# Fitting a minibinder to the surface of GvpO

The binder covered a patch of GvpO, a gas vesicle synthesis protein from Haloquadratum walsbyi, where the end of a helix and the following loop lie beside several strands. The patch mixes hydrophobic side chains, charged groups and exposed backbone.

Target sequence: MSEENKHEGETETVADTETVEPIGIIEAQECAKTAAEELFDHDFKSVIKAETNDNNEWRAVIELVERRAVPDTQDIIGRYELNLTTTGNVAGYELLERYQRGDMKEEI

Starting minibinder, 68 residues: SERREEREFLRRMGRLPPGRAMLEKVAAMFEGMAAGTGPFATPDMSEEARRRKRREARFLRRYLAANQ

Here is the predicted structure of the unmutated complex.
Amino acid sequence: MSEENKHEGETETVADTETVEPIGIIEAQECAKTAAEELFDHDFKSVIKAETNDNNEWRAVIELVERRAVPDTQDIIGRYELNLTTTGNVAGYELLERYQRGDMKEEI
Amino acid sequence: SERREEREFLRRMGRLPPGRAMLEKVAAMFEGMAAGTGPFATPDMSEEARRRKRREARFLRRYLAANQ
Repeated sequence: MSEENKHEGETETVADTETVEPIGIIEAQECAKTAAEELFDHDFKSVIKAETNDNNEWRAVIELVERRAVPDTQDIIGRYELNLTTTGNVAGYELLERYQRGDMKEEI
Repeated sequence: SERREEREFLRRMGRLPPGRAMLEKVAAMFEGMAAGTGPFATPDMSEEARRRKRREARFLRRYLAANQ
């Protein structure tokens, strides 16, 4: 079993060896949450979309609670796009929109 | 201390492979959030959160200066 010499591919020490696997959807959502909390400093609400492109790079659309109000129908929700690398690091971000929670968002 | 906070922040951002241009963009975003300017600033951001973003922007700028 020739498994050990495996991971020492050293050809691209610019980062790590080429033993790094693309992350899956569960880890991508966790990475998106962590990144959003670090970048935007708002309470995480949800990931509403997560998809990959042909290069296994992630696009996550998330929602954060940017302002809590009373009643909570007046909460302000921010919807963000995060672009992640194949390993879950932030490659880009964009504020897509803000809306009041009581307003109906068309998700269909 | 601020130095401990800086180390912890950089550790959390320790997967910063996007390169210099992306980190400059993030630093500029944090500066805007702290100043209440730009599309990522929200009017209800607490003063504590603004101070934190100001510090985090400073940490990124320091890191960028040290890694030219």

At the start, binder helix 2 lay across target Leu39, Phe40 and Tyr93, and the loop after it reached target Tyr80 and Leu95. Helices 1 and 3 formed salt bridges with target Glu38 and Asp41, respectively.

All structures and outcomes here were computed from predicted binding interfaces, not measured. Each design was made from the best one so far, called the parent.

## 1. K25R and T42N

The K25R and T42N design was a poorer predicted binder than the start. In the parent, binder Lys25 on helix 2 lay against target Tyr93 and made a backbone hydrogen bond with it, while loop residue Thr42 touched target His42 and Glu66. The variant could not be placed reliably, so its contacts offered no explanation.

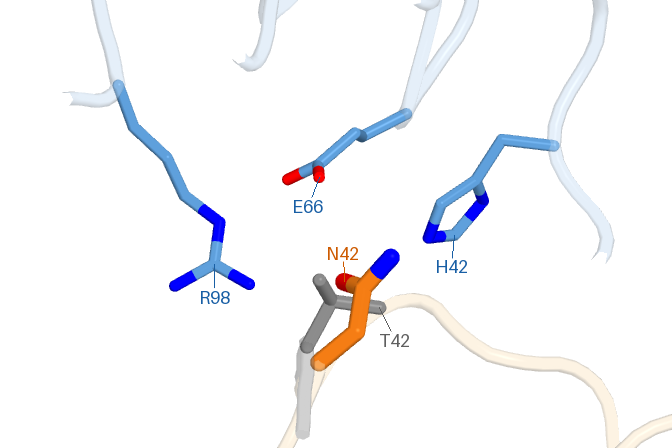
T42N near target His42, Glu66 and Arg98, with the variant laid onto the parent's pose (old side chain gray, new one orange, target residues blue). Each close-up shows one of several predicted models, with close polar atoms joined by dashes; the discussion ignores those that don't recur across predictions.

## 2. K25R and K53R

Pairing K25R with K53R was disfavored by the calculation. Binder Lys53, on helix 3, had hydrogen-bonded to the backbone of target Glu38 and Leu39. Both mutations preserved positive charge, yet the binding geometry was uncertain, and neither could be blamed alone. The starting design remained the parent.

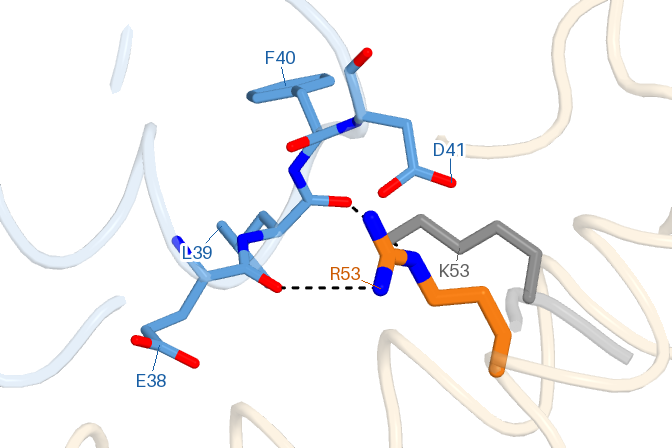
K53R beside target Glu38, Leu39, Phe40 and Asp41.

## 3. P17F, K25R and T42N

Together, P17F, K25R and T42N were expected to enhance affinity greatly, and all three were carried forward. Binder Pro17, in the loop after helix 1, had made no lasting contact, whereas Phe17 settled against target Leu39 and Val90. Its neighbor Leu16 gained a backbone-to-backbone hydrogen bond with target Val90.

Binder Arg25 kept the backbone bond with target Tyr93 but not the packing. Asn42 stayed against target His42 and added hydrogen bonding to Glu66. Because this design differed from design 1 only by P17F, the phenylalanine made the difference in this background, probably by covering hydrophobic surface and anchoring the loop.

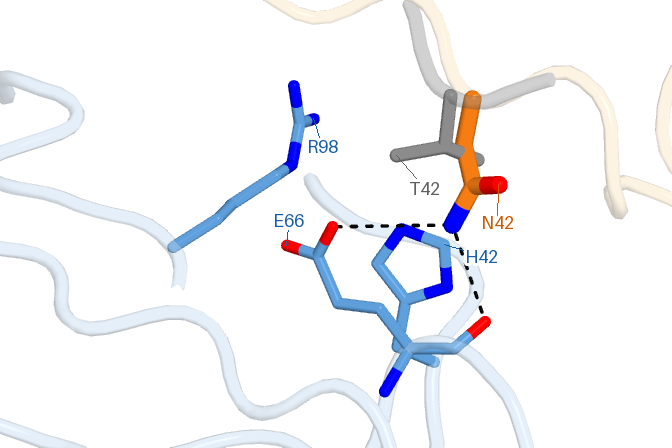
T42N with target His42, Glu66 and Arg98.

## 4. L16H and M22Y

L16H with M22Y was predicted to destabilize the complex severely. Binder Leu16 had rested on the target helix at Ala35 and Glu38, and Met22, in helix 2, on the target strand at Ala91 and Tyr93. No dependable placement emerged. Rigid rings with polar groups may fit these spots less well than aliphatic chains.

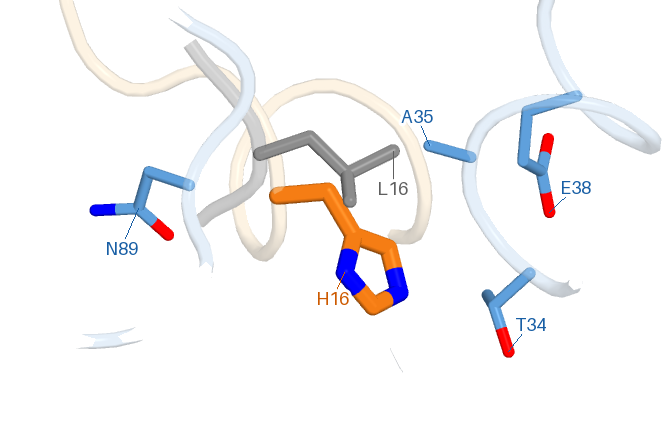
L16H among target Thr34, Ala35, Glu38 and Asn89.

## 5. R12K and F30Y

The calculation disfavored R12K with F30Y. On binder helix 1, Lys12 touched target Glu38 but lacked the salt bridge of Arg12. On helix 2, Tyr30 retained the contact with target Leu39 and added hydrogen bonds to the backbone of Glu38 and Leu39. Elsewhere, binder Met13 lost contact with target Glu38, and Met29 with target Leu39. The added bonds apparently did not repay the losses.

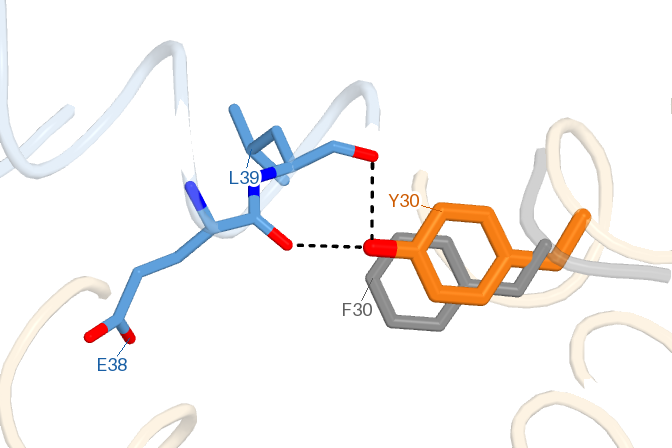
F30Y next to target Glu38 and Leu39.

## 6. F17Q and M29L

F17Q and M29L were expected to reduce affinity. Binder Gln17 lay against target Asn89, leaving the Leu39 and Val90 surface that Phe17 had covered. In helix 2, Leu29 kept methionine's contacts with target Phe40 and Tyr93 but not Leu39. Thinner coverage of Leu39 was a plausible cause, though the mutations were not tested separately.

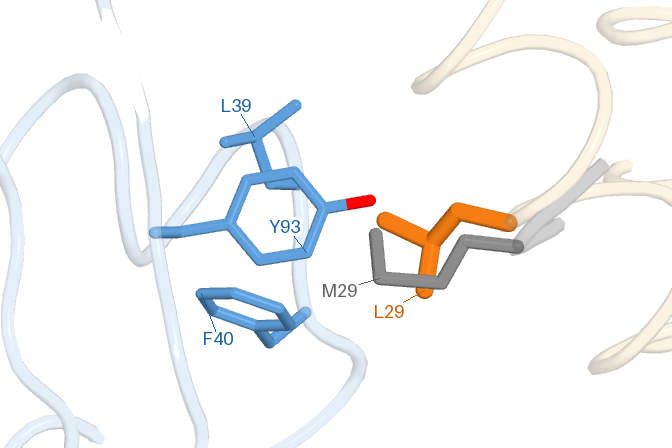
M29L facing target Leu39, Phe40 and Tyr93.

## 7. R12K, R15E and M22D

Combining R12K, R15E and M22D gave a much poorer predicted binder. Binder Lys12 again lacked the salt bridge to target Glu38, while Glu15 preserved a backbone hydrogen bond with target Asn89. Asp22 abandoned methionine's contacts with target Ala91 and Tyr93. Lost packing and added negative charge near an acidic target could both have contributed.

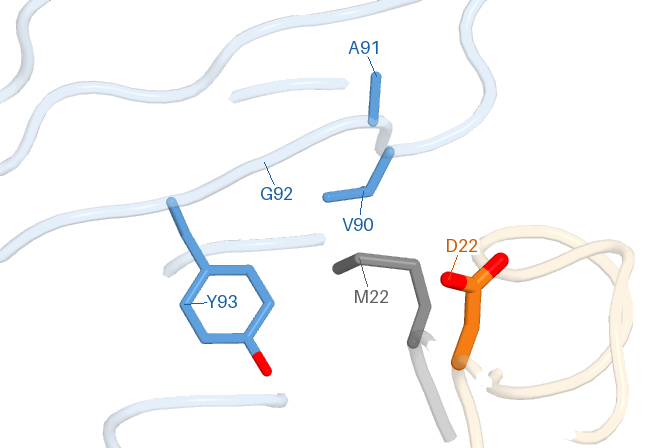
M22D alongside target Val90, Ala91, Gly92 and Tyr93.

## 8. F9W, M29F and K53L

The design carrying F9W, M29F and K53L was strongly disfavored by the calculation, and its position on the target was unresolved. Binder Phe9 had only grazed target Glu38, but Met29 had fitted among target Leu39, Phe40 and Tyr93, where a ring might be too bulky. A leucine side chain also cannot supply the hydrogen bonds that binder Lys53 had made to the target backbone.

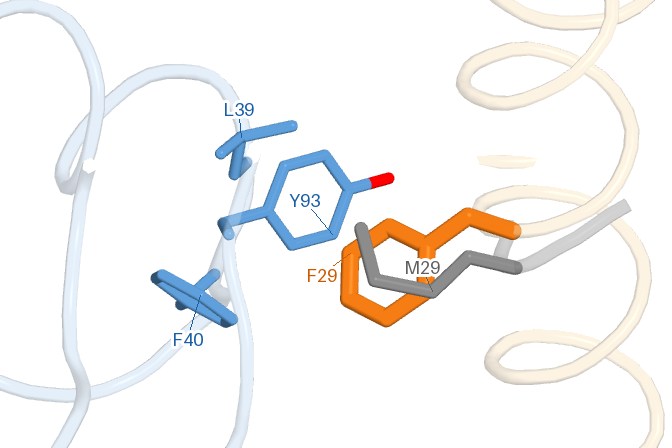
M29F with target Leu39, Phe40 and Tyr93.

## 9. F40Y and K53R

F40Y with K53R was predicted to stabilize the complex, and this design became the parent. In the binder loop, Tyr40 kept the ring's contacts with target Phe40, Tyr80, Tyr93 and Leu95 and added a hydrogen bond to the Leu95 backbone. Binder Arg53 still bonded to the backbone of target Glu38 and Leu39, and also formed a salt bridge with Asp41.

Each mutation thus added a polar interaction to an existing role. This seemingly outweighed the loss of other hydrogen bonds, including those with target Arg98 and Glu66. K53R had also appeared in the disfavored design 2, a reminder that a combination's outcome need not describe each of its parts.

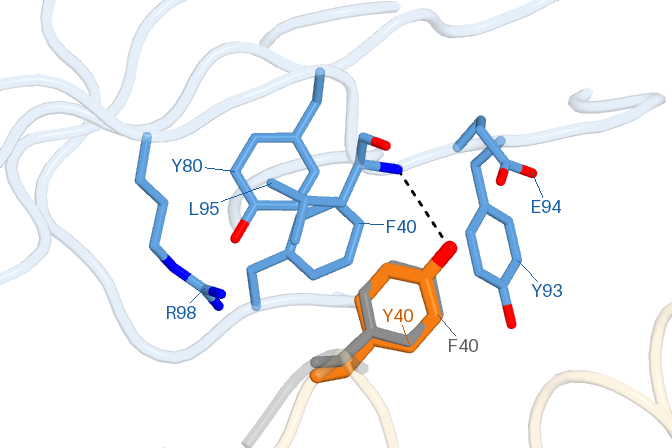
F40Y amid target Phe40, Tyr80, Tyr93, Glu94, Leu95 and Arg98.

## 10. L16A and Y40F

A large reduction in affinity was expected from L16A with Y40F. Binder Ala16 kept the backbone bond with target Val90 but no longer reached Ala35 or Glu38. Binder Phe40 kept its packing but lost the hydrogen bond to target Leu95. The size of the drop suggested that the leucine side chain mattered alongside the tyrosine hydroxyl.

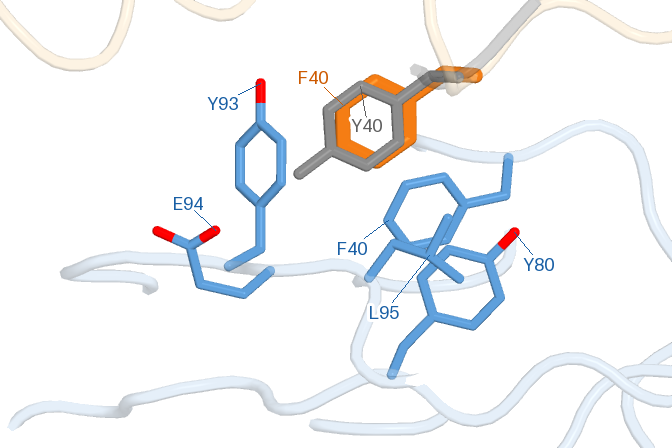
Y40F near target Phe40, Tyr80, Tyr93, Glu94 and Leu95.

## 11. Y40F and D44M

Y40F paired with D44M made a poorer predicted binder. Binder loop position 44 only brushed target Arg67, whether as aspartate or methionine. The likelier cause was the missing bond to the target Leu95 backbone, together with lost contact between binder Met33 and target Phe40. Both losses had also occurred in design 10.

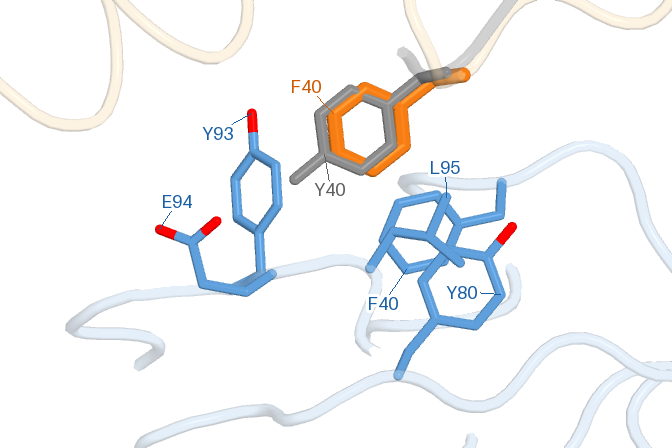
Y40F with target Phe40, Tyr80, Tyr93, Glu94 and Leu95.

## 12. M22V, R25T and V26D

The helix 2 mutations M22V, R25T and V26D were predicted to destabilize the complex greatly. In the parent, binder Met22 spanned target Ala91 to Tyr93, Arg25 bonded to the Tyr93 backbone, and Val26 touched target Leu39. The variant had no trustworthy pose to inspect, but putting a carboxylate against that leucine may have been costly.

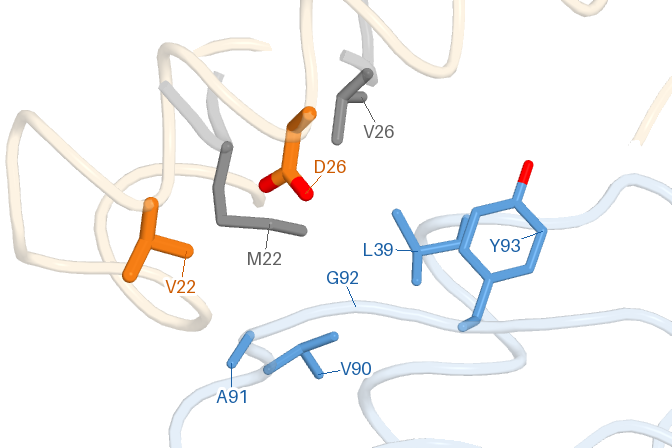
M22V and V26D near target Leu39, Val90, Ala91, Gly92 and Tyr93.

## 13. M22Y and R53N

The calculation heavily disfavored M22Y with R53N. As in design 4, a binder with Tyr22 could not be positioned with confidence, hinting that the ring crowded the target strand. Short, neutral Asn53 would also forfeit the salt bridge to target Asp41, so the cause remained ambiguous.

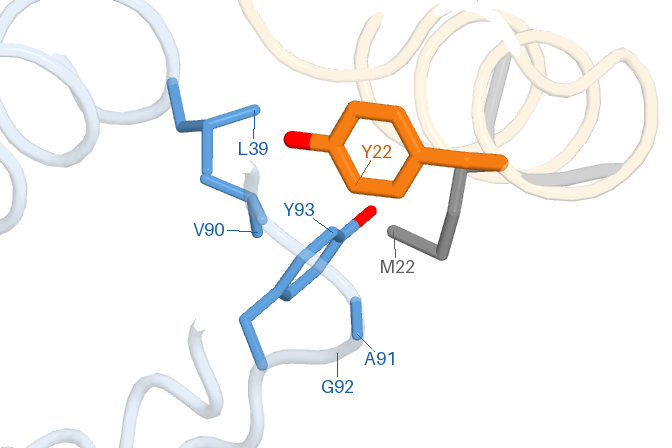
M22Y, with the variant laid onto the parent's pose, beside target Leu39, Val90, Ala91, Gly92 and Tyr93.

## 14. M22V, M29D and E47P

M22V, M29D and E47P left predicted affinity about unchanged, and the parent was retained. Binder Val22 only skimmed the target strand. Asp29 gave up target Leu39 and Phe40 but stayed against Tyr93 and hydrogen-bonded to it, perhaps in compensation. Position 47, in helix 3, had no stable contact before or after. The tolerance of Val22 here pointed toward R25T or V26D as the trouble in design 12.

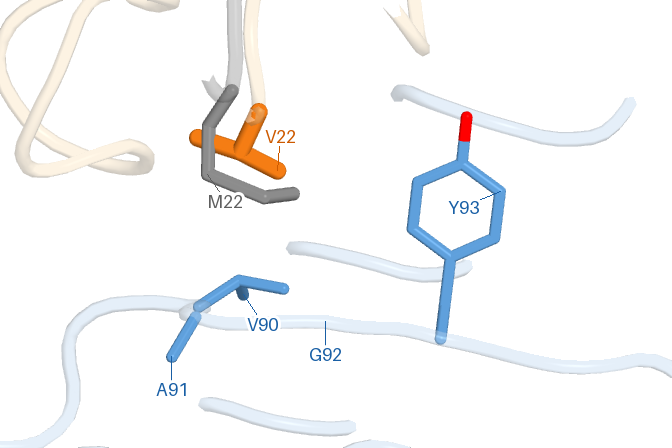
M22V alongside target Val90, Ala91, Gly92 and Tyr93.

## 15. F9K and Y40M

F9K with Y40M yielded a far poorer predicted binder, with no clear binding geometry. Binder Phe9 had been peripheral, whereas Tyr40 had sat among the target's aromatic side chains and bonded to its backbone. Removing both ring and hydroxyl seemed the more likely cause, although an effect of Lys9 could not be excluded.

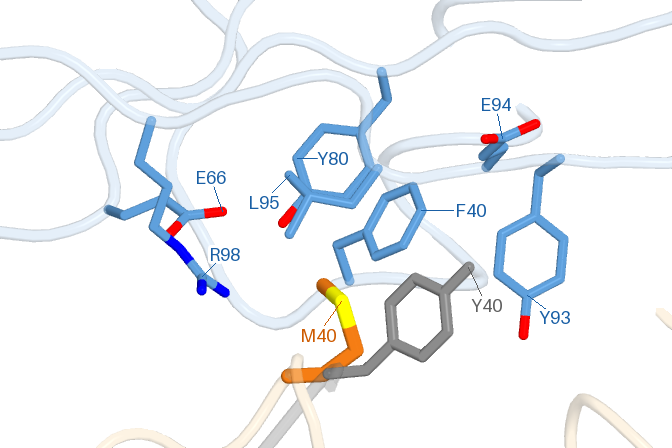
Y40M among target Phe40, Glu66, Tyr80, Tyr93, Glu94, Leu95 and Arg98.

## 16. R12H and M33N

R12H with M33N was neither clearly favored nor disfavored by the calculation, and was not kept. Binder His12 stayed against target Glu38, with a hydrogen bond replacing the salt bridge. In helix 2, Asn33 exchanged methionine's packing against target Phe40 for glancing contacts with Leu39 and Asp41. Both positions appeared to allow some variation.

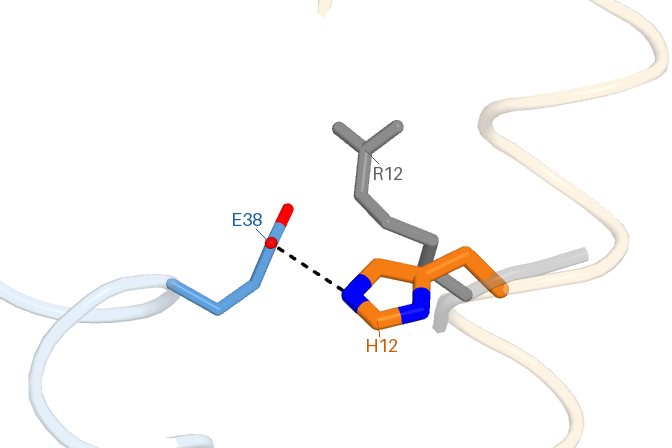
R12H beside target Glu38.

## The best design

Design 9 was the best overall and a far better predicted binder than the start. It carried P17F, K25R, F40Y, T42N and K53R, and its interface was modelled with confidence.

Final sequence: SERREEREFLRRMGRLFPGRAMLERVAAMFEGMAAGTGPYANPDMSEEARRRRRREARFLRRYLAANQ

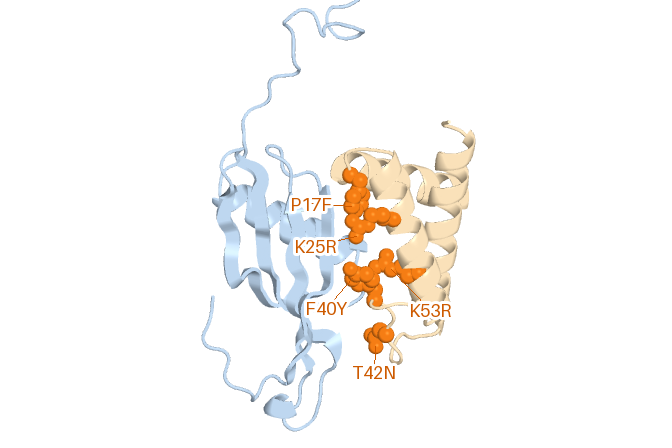
The whole final complex, with the target pale blue, the binder pale orange and the side chains that differ from the start as orange spheres.

## What GvpO wants from a binder

The predictions favored hydrophobic coverage of target Leu39 and its surroundings. The clearest evidence was for phenylalanine at binder position 17, bridging target Leu39 and Val90. Evidence from combined mutations also supported keeping binder Leu16, Val26 and Phe30, with a nonpolar, nonaromatic side chain at 22.

Around that patch, the calculations preferred tyrosine at binder position 40, which joined aromatic packing to a bond with the target Leu95 backbone. It was favored together with arginine at 53, which reached both the end of the target helix and Asp41. At binder position 12, arginine or histidine maintained a polar bond with target Glu38.

Designs fared worse in the predictions when they had tyrosine or aspartate at binder position 22, aspartate at 26, lysine at 12, leucine or asparagine at 53, or replacements for Leu16, Phe17 or Tyr40. Position 29 followed no simple hydrophobic rule: aspartate was tolerated in one combination, while leucine and phenylalanine appeared only in poorer designs. All these mutations came with others, so they are choices to avoid provisionally.